# Nanobody variants against a Shewanella GCN5-like N-acetyltransferase

The nanobody covered a patch of the Shewanella GCN5-like N-acetyltransferase where loops, strands and the end of a helix meet. This surface mixes leucines, a proline and a tyrosine with charged side chains and accessible backbone. All structures and outcomes here were computed by prediction, and no binding was measured.

Target sequence: MQLVTPTTEHLKQMMTWFNTQHEVFQWAGPHFRYPYDVATFTEDLALQRLASFALVSDKYELLGFGQYYPRLEKCHLGRIVVNPSWRGKGISKTLVELLNACGLKQLCLQQSSLFVLKDNQAAINSYLKLGFVESTYPESIPIDHCLYMIRAAK

Starting nanobody: DVQLVESGGGLVQAGGSLRLSCAASGFRISLSTMYWGRQAPGKGREWVSGIVVYLGRTAYASSVKGRFTISRDNAKNTLYLQMNNLKPEDTALYYCARLKVNPYGPYTEGSLHWGQGTQVTVSS

Numbering runs sequentially along each chain, not by an antibody scheme, and residues belong to the nanobody unless identified as the target's. Each step mutated the parent sequence, meaning the best design up to that point.

## Step 1: valine 52 to isoleucine

Isoleucine at this CDR2 position was predicted to be tolerated, with no advantage. Val52 had only grazed target Gln48 and Arg49, whereas Ile52, one carbon larger, rested against that arginine. Leu31 also reached target Leu109, but Tyr54 lost its hydrogen bond to the target Arg49 backbone and Val101 left target Arg71. Gains and losses may have cancelled, and the parent sequence was kept.

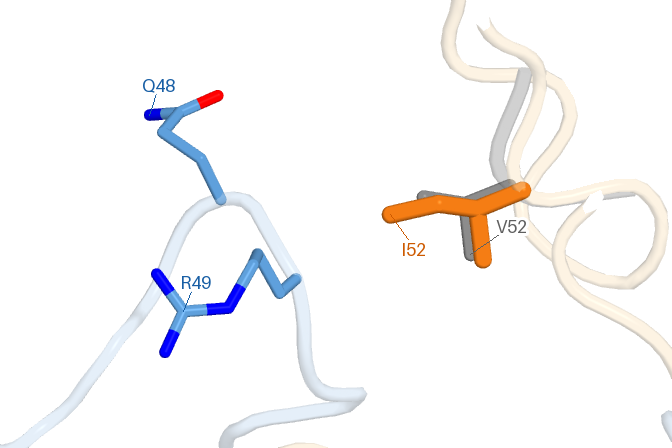
Valine 52 (gray) to isoleucine (orange), with target Gln48 and Arg49 in blue. Each close-up shows one of several predicted models, with close polar atoms joined by dashes; the text goes by what most predictions agree on, which may be fewer bonds.

## Step 2: leucine 55 to proline and asparagine 102 to aspartate

The variant with Pro55 and Asp102 was expected to be a much weaker binder. Leu55 in CDR2 had lain against target Leu50 and Ala51, while Asn102 in CDR3 had skimmed target His31 and Arg71. The variant could not be placed reliably. Proline may have removed nonpolar contact or bent the loop, but its effect was not separated from that of the added charge.

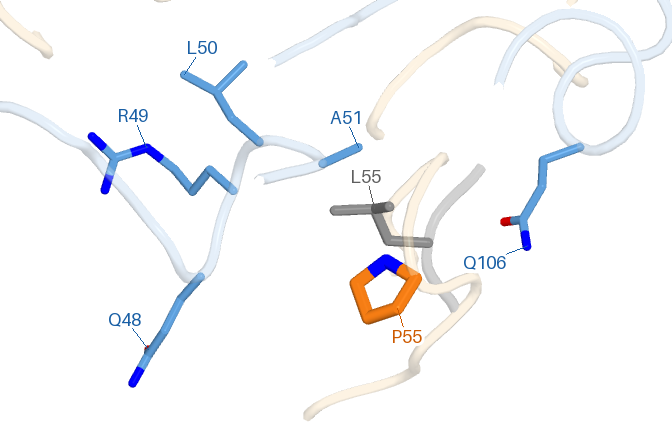
Leucine 55 to proline, beside target Arg49, Leu50 and Ala51.

## Step 3: leucine 31 to isoleucine and arginine 57 to asparagine

Ile31 with Asn57 came out level in the prediction and was not carried forward. In CDR1, isoleucine covered target Pro70 and Leu107 just as its isomer had. Arg57 had hydrogen-bonded to the backbone of target Leu47 and Gln48, and the shorter asparagine kept only the latter bond. Tyr54 also lost its bond to target Arg49, suggesting some slack in this polar network.

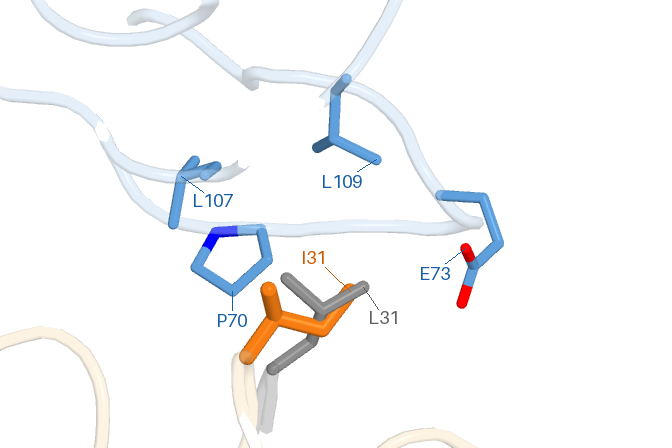
Leucine 31 to isoleucine, among target Pro70, Glu73, Leu107 and Leu109.

## Step 4: arginine 28 to lysine and tyrosine 54 to lysine

The two lysines were predicted to be severely damaging. Arg28 had formed a salt bridge with target Glu73. Tyr54 had leaned on target Pro70 and Leu107 and hydrogen-bonded to target Arg49 and Gln106. No dependable binding mode remained. Lysine preserves the charge at 28 but replaces a ring among nonpolar neighbors at 54, making the latter the likelier, though unproven, cause.

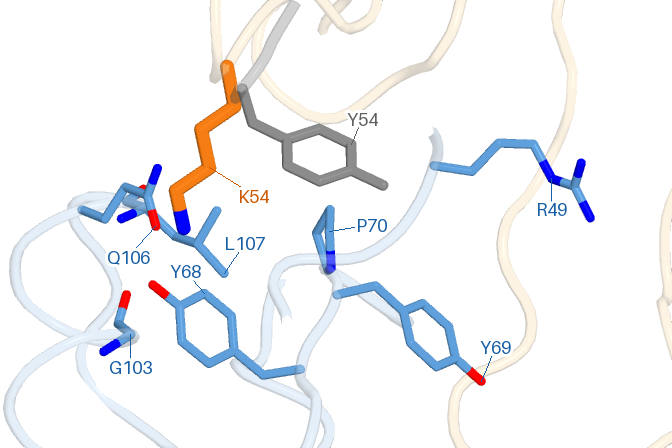
Tyrosine 54 to lysine, overlaid on the parent's pose near target Arg49, Pro70, Gln106 and Leu107.

## Step 5: proline 106 to glutamine and tyrosine 107 to tryptophan

With Gln106 and Trp107, the design fell far behind in the prediction. Pro106 had made no lasting contact, whereas Tyr107 had both rested on target Arg49 and hydrogen-bonded to it. The variant's placement was too uncertain to reveal whether a looser CDR3 or a bulkier ring was responsible.

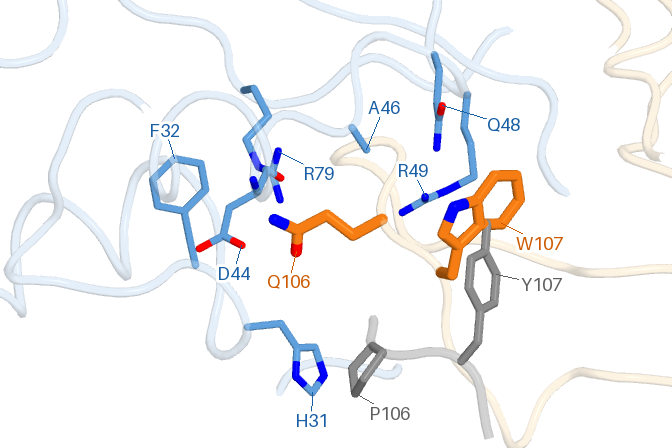
Proline 106 to glutamine and tyrosine 107 to tryptophan, overlaid on the parent's pose near target His31, Gln48 and Arg49.

## Step 6: tyrosine 54 to histidine and arginine 57 to methionine

His54 and Met57 together were expected to make a far weaker binder, and the modelled complex was unreliable. Histidine offers less nonpolar surface than tyrosine for target Pro70 and Leu107. Methionine's side chain cannot donate the hydrogen bonds that arginine made to target Leu47 and Gln48. Either loss could have contributed.

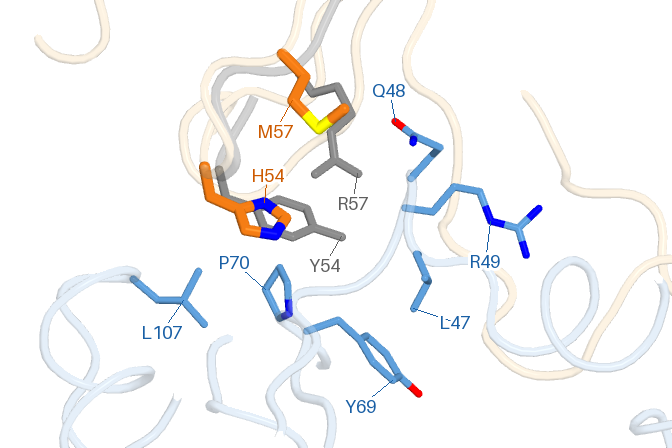
Tyrosine 54 to histidine and arginine 57 to methionine, with target Leu47, Gln48, Pro70 and Leu107.

## Step 7: tyrosine 104 to phenylalanine

Removing the hydroxyl at 104 was predicted to be neutral, so the starting nanobody remained the parent sequence. Tyr104 had sat against target Leu50, Tyr69 and Arg79. Phe104 instead met target Pro30, His31 and Pro142, while Leu31 picked up target Leu109. The ring apparently had more than one acceptable resting place.

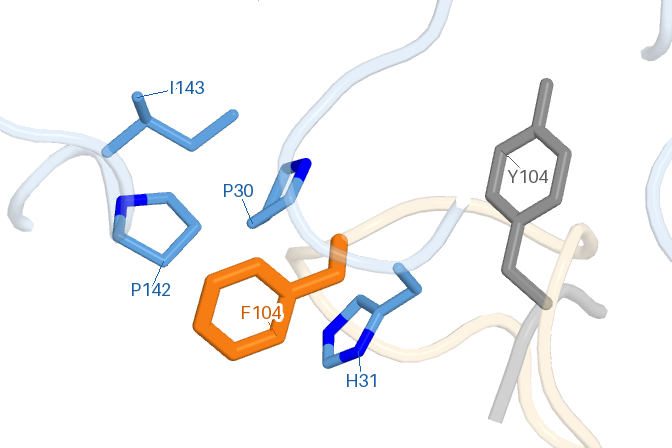
Tyrosine 104 to phenylalanine, with the parent overlaid on the new pose near target Pro30, His31, Pro142 and Ile143.

## Step 8: valine 101 to aspartate and tyrosine 107 to isoleucine

The variant with Asp101 and Ile107 came out far ahead in the prediction and became the parent sequence. Val101 had pressed against target Arg71, whereas Asp101 only brushed target Tyr69, Arg71 and Leu72. Ile107 stayed on target Arg49 without tyrosine's hydrogen bond, and Val52 joined it there. Leu31 lost target Leu107, and the Tyr54 backbone lost its bond to target Gln106.

These contacts did not explain so large a gain. A negative charge near target Arg71 may have helped, as may a more compact neighbor for target Arg49, but neither mutation was tried alone.

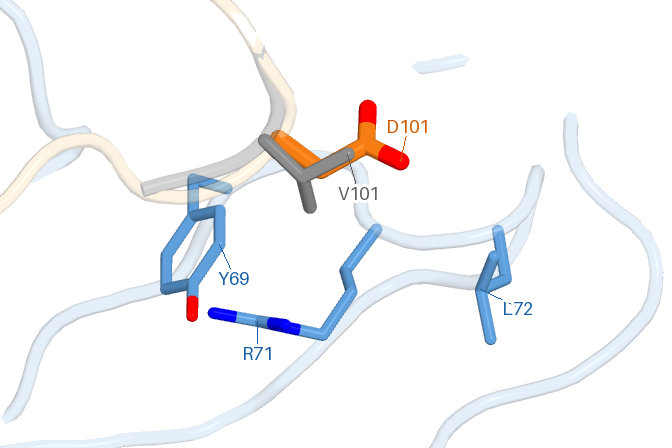
Valine 101 to aspartate, near target Tyr69, Arg71 and Leu72.

## Step 9: valine 52 to asparagine

Asparagine at 52 was predicted to be highly damaging. It traded valine's contact with target Arg49 for a hydrogen bond to the target Gln48 backbone. Tyr54 shifted onto target Leu50, giving up target Pro70, Leu107 and the bond to Arg49. New contacts from Arg28 and Val53 evidently did not compensate. A nonpolar residue at 52 may help keep Tyr54 seated.

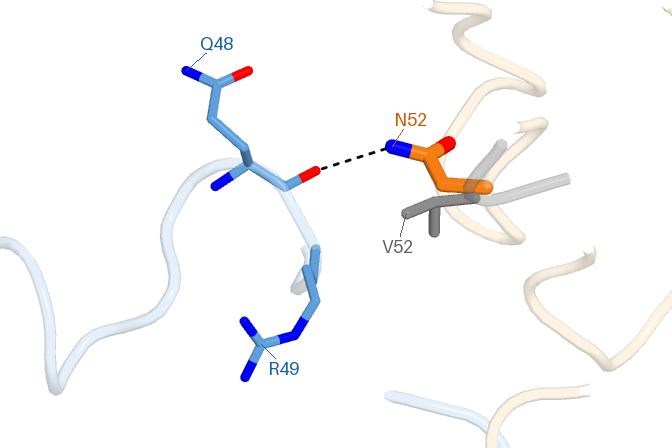
Valine 52 to asparagine, beside target Gln48 and Arg49.

## Step 10: valine 52 to leucine and glycine 105 to tyrosine

Combining Leu52 and Tyr105 put the design far behind in the prediction. Leucine retained valine's contact with target Arg49, and tyrosine settled against target His31, which glycine had hardly reached. However, Ile107 came away from target Arg49. Added bulk at either site, or the loss of glycine's backbone freedom, may have displaced CDR3.

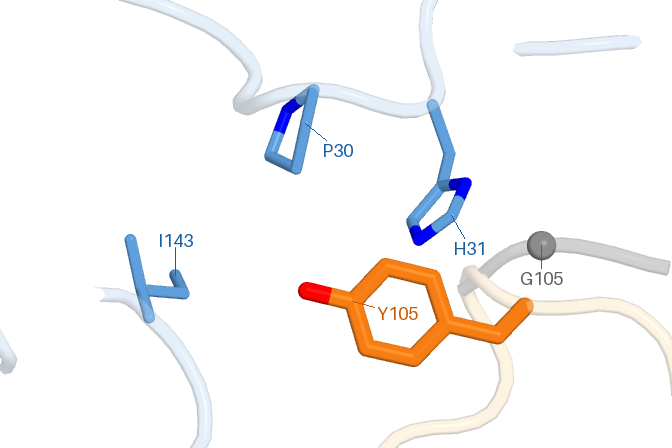
Glycine 105 to tyrosine, near target Pro30, His31 and Ile143.

## Step 11: leucine 31 to phenylalanine and valine 52 to glycine

A much weaker binder was expected from Phe31 with Gly52. In the parent, Leu31 had fitted against target Pro70, Glu73 and Leu109, and Val52 against target Arg49. The variant gave no trustworthy arrangement, leaving crowding at 31 and a gap at 52 both plausible.

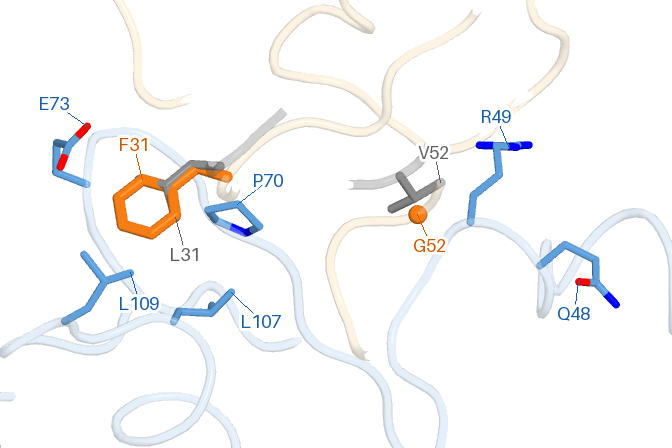
Leucine 31 to phenylalanine and valine 52 to glycine, with target Arg49, Pro70, Glu73 and Leu109.

## Step 12: asparagine 102 to isoleucine

Isoleucine at 102 was predicted to be tolerated but was not adopted. Asn102 had scarcely met target Arg71. Ile102 hydrogen-bonded to that residue through its own backbone and lay against target Arg49, Leu50 and Tyr69. Why the extra contacts brought no advantage was unclear.

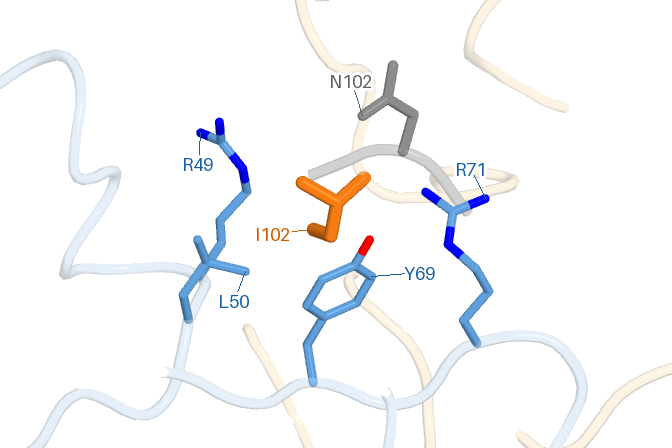
Asparagine 102 to isoleucine, among target Arg49, Leu50, Tyr69 and Arg71.

## Step 13: tyrosine 104 to tryptophan

The Trp104 variant was expected to be a stronger binder and became the parent sequence. The larger ring kept target Leu50 and Tyr69, exchanged target Arg79 for His31 and Ile143, and added a hydrogen bond to target Tyr69. Asn102 gained a hydrogen bond to target Arg71 and contact with target Pro142, while Tyr54 closed onto target Arg49. The benefit may have come from the indole itself or from these surrounding adjustments.

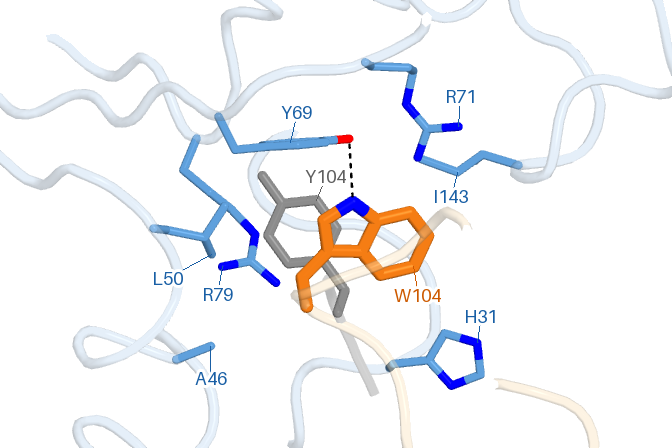
Tyrosine 104 to tryptophan, with target His31, Leu50, Tyr69 and Ile143.

## Step 14: leucine 55 to phenylalanine

Phenylalanine at 55 came out far behind in the prediction. It kept leucine's contacts with target Arg49, Leu50 and Ala51 and added target Gln106, while Trp104 reached target Gly78 and Arg79. Yet Tyr54 no longer lay against target Arg49, and Asn102 left target Pro142. The rigid ring may have been too large to fit without shifting its neighbors.

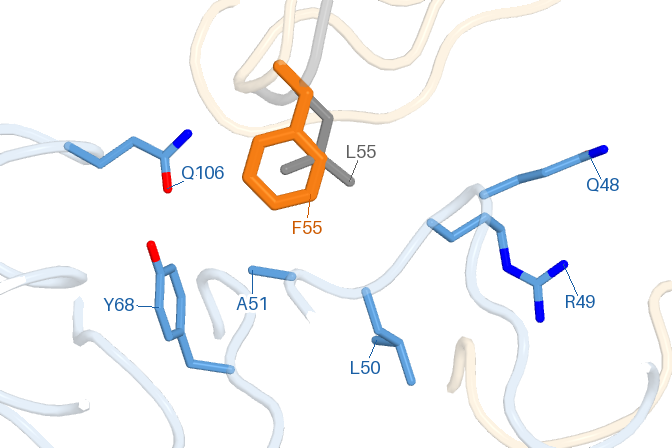
Leucine 55 to phenylalanine, beside target Arg49, Leu50, Ala51 and Gln106.

## Step 15: aspartate 101 to proline

Proline at 101 was predicted to be very damaging. Asp101 had held no persistent contact in this parent, whereas the Pro101 backbone hydrogen-bonded to target Arg71. Trp104 gained target Arg79, and Tyr54 lost its packing against target Arg49. These small shifts explained little, though losing the negative charge or constraining the backbone could have mattered.

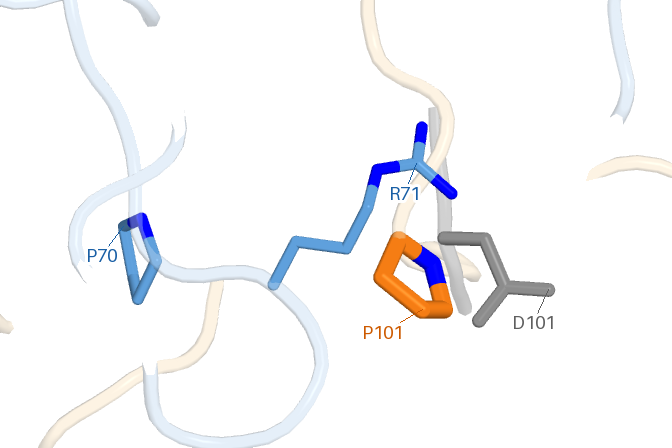
Aspartate 101 to proline, near target Pro70 and Arg71.

## Step 16: tryptophan 104 to proline

Proline at 104 was predicted to be advantageous and was carried forward. It gave up tryptophan's contacts with target His31 and Ile143 and the hydrogen bond to target Tyr69. Its small ring nestled against target Leu50, Tyr69 and Arg79, and its backbone hydrogen-bonded to target Arg49.

Nearby, Leu99 met target Arg49, Lys100 formed a salt bridge with target Glu139, and Asp101 settled against target Arg71. Arg57 lost its bond to target Gln48, and Asn102 released target Arg71 and Pro142. Proline may have favored a CDR3 shape whose overall fit outweighed the lost aromatic surface.

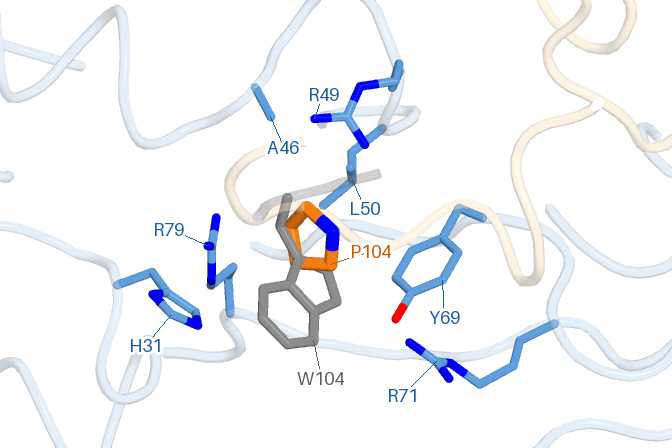
Tryptophan 104 to proline, with target Arg49, Leu50, Tyr69 and Arg79.

## Step 17: leucine 55 to valine

With valine at 55, the nanobody was expected to be a weaker binder. Leu55 had spanned target Arg49, Leu50 and Ala51, but Val55 made only glancing contact with target Gln48 and Gln106. It was probably too short to fill the same space.

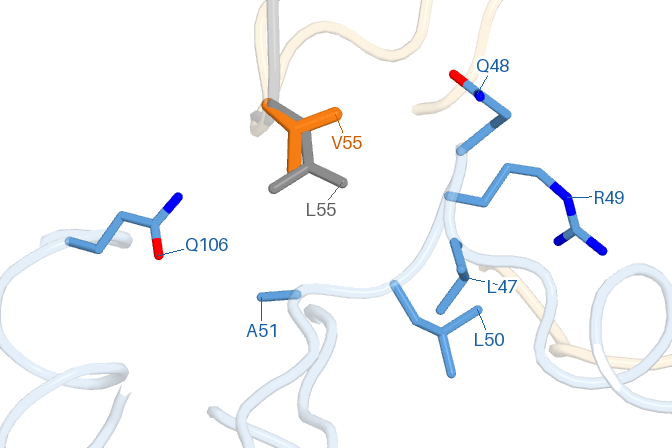
Leucine 55 to valine, near target Gln48, Arg49, Leu50, Ala51 and Gln106.

## The resulting design

The best design was that of step 16, which came out far ahead of the start in the prediction. Its net mutations all lay in CDR3: valine 101 to aspartate, tyrosine 104 to proline and tyrosine 107 to isoleucine. Its interface was modelled with confidence and included a salt bridge from Asp101 to target Arg71.

Final nanobody: DVQLVESGGGLVQAGGSLRLSCAASGFRISLSTMYWGRQAPGKGREWVSGIVVYLGRTAYASSVKGRFTISRDNAKNTLYLQMNNLKPEDTALYYCARLKDNPPGPITEGSLHWGQGTQVTVSS

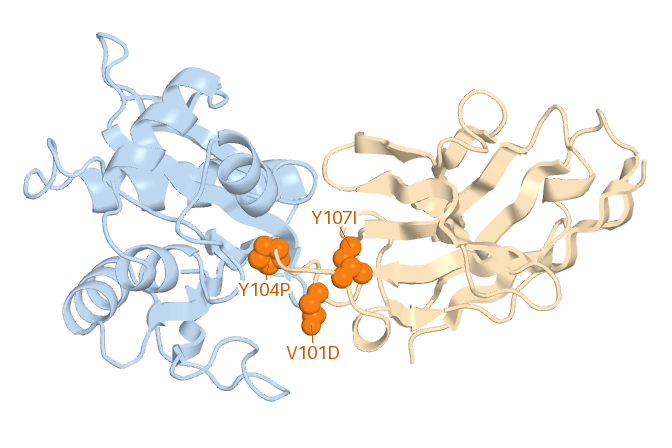
The final complex, with the target pale blue, the nanobody pale orange and side chains that differ from the start as orange spheres.

## What this target wants from a binder

The predictions favored surrounding target Arg49, with the aliphatic side chains of Val52, Leu55, Leu99 and Ile107 against it and hydrogen bonds from the backbone of residues 103 to 105. Tyr54 and Leu31 covered the nonpolar patch around target Pro70. Complementary charges completed the interface: Arg28 with target Glu73, Lys100 with target Glu139 and Asp101 with target Arg71.

The preferred side chains were valine or isoleucine at 52, leucine at 55 and proline at 104, where tryptophan came next. Aspartate at 101 and isoleucine at 107 were favored as a pair. The predictions argued against asparagine at 52, phenylalanine or valine at 55 and proline at 101. Replacing Tyr54 also looked risky, although it was only tried in double mutants. Overall, side-chain fit and loop shape appeared to matter more than simply adding contacts.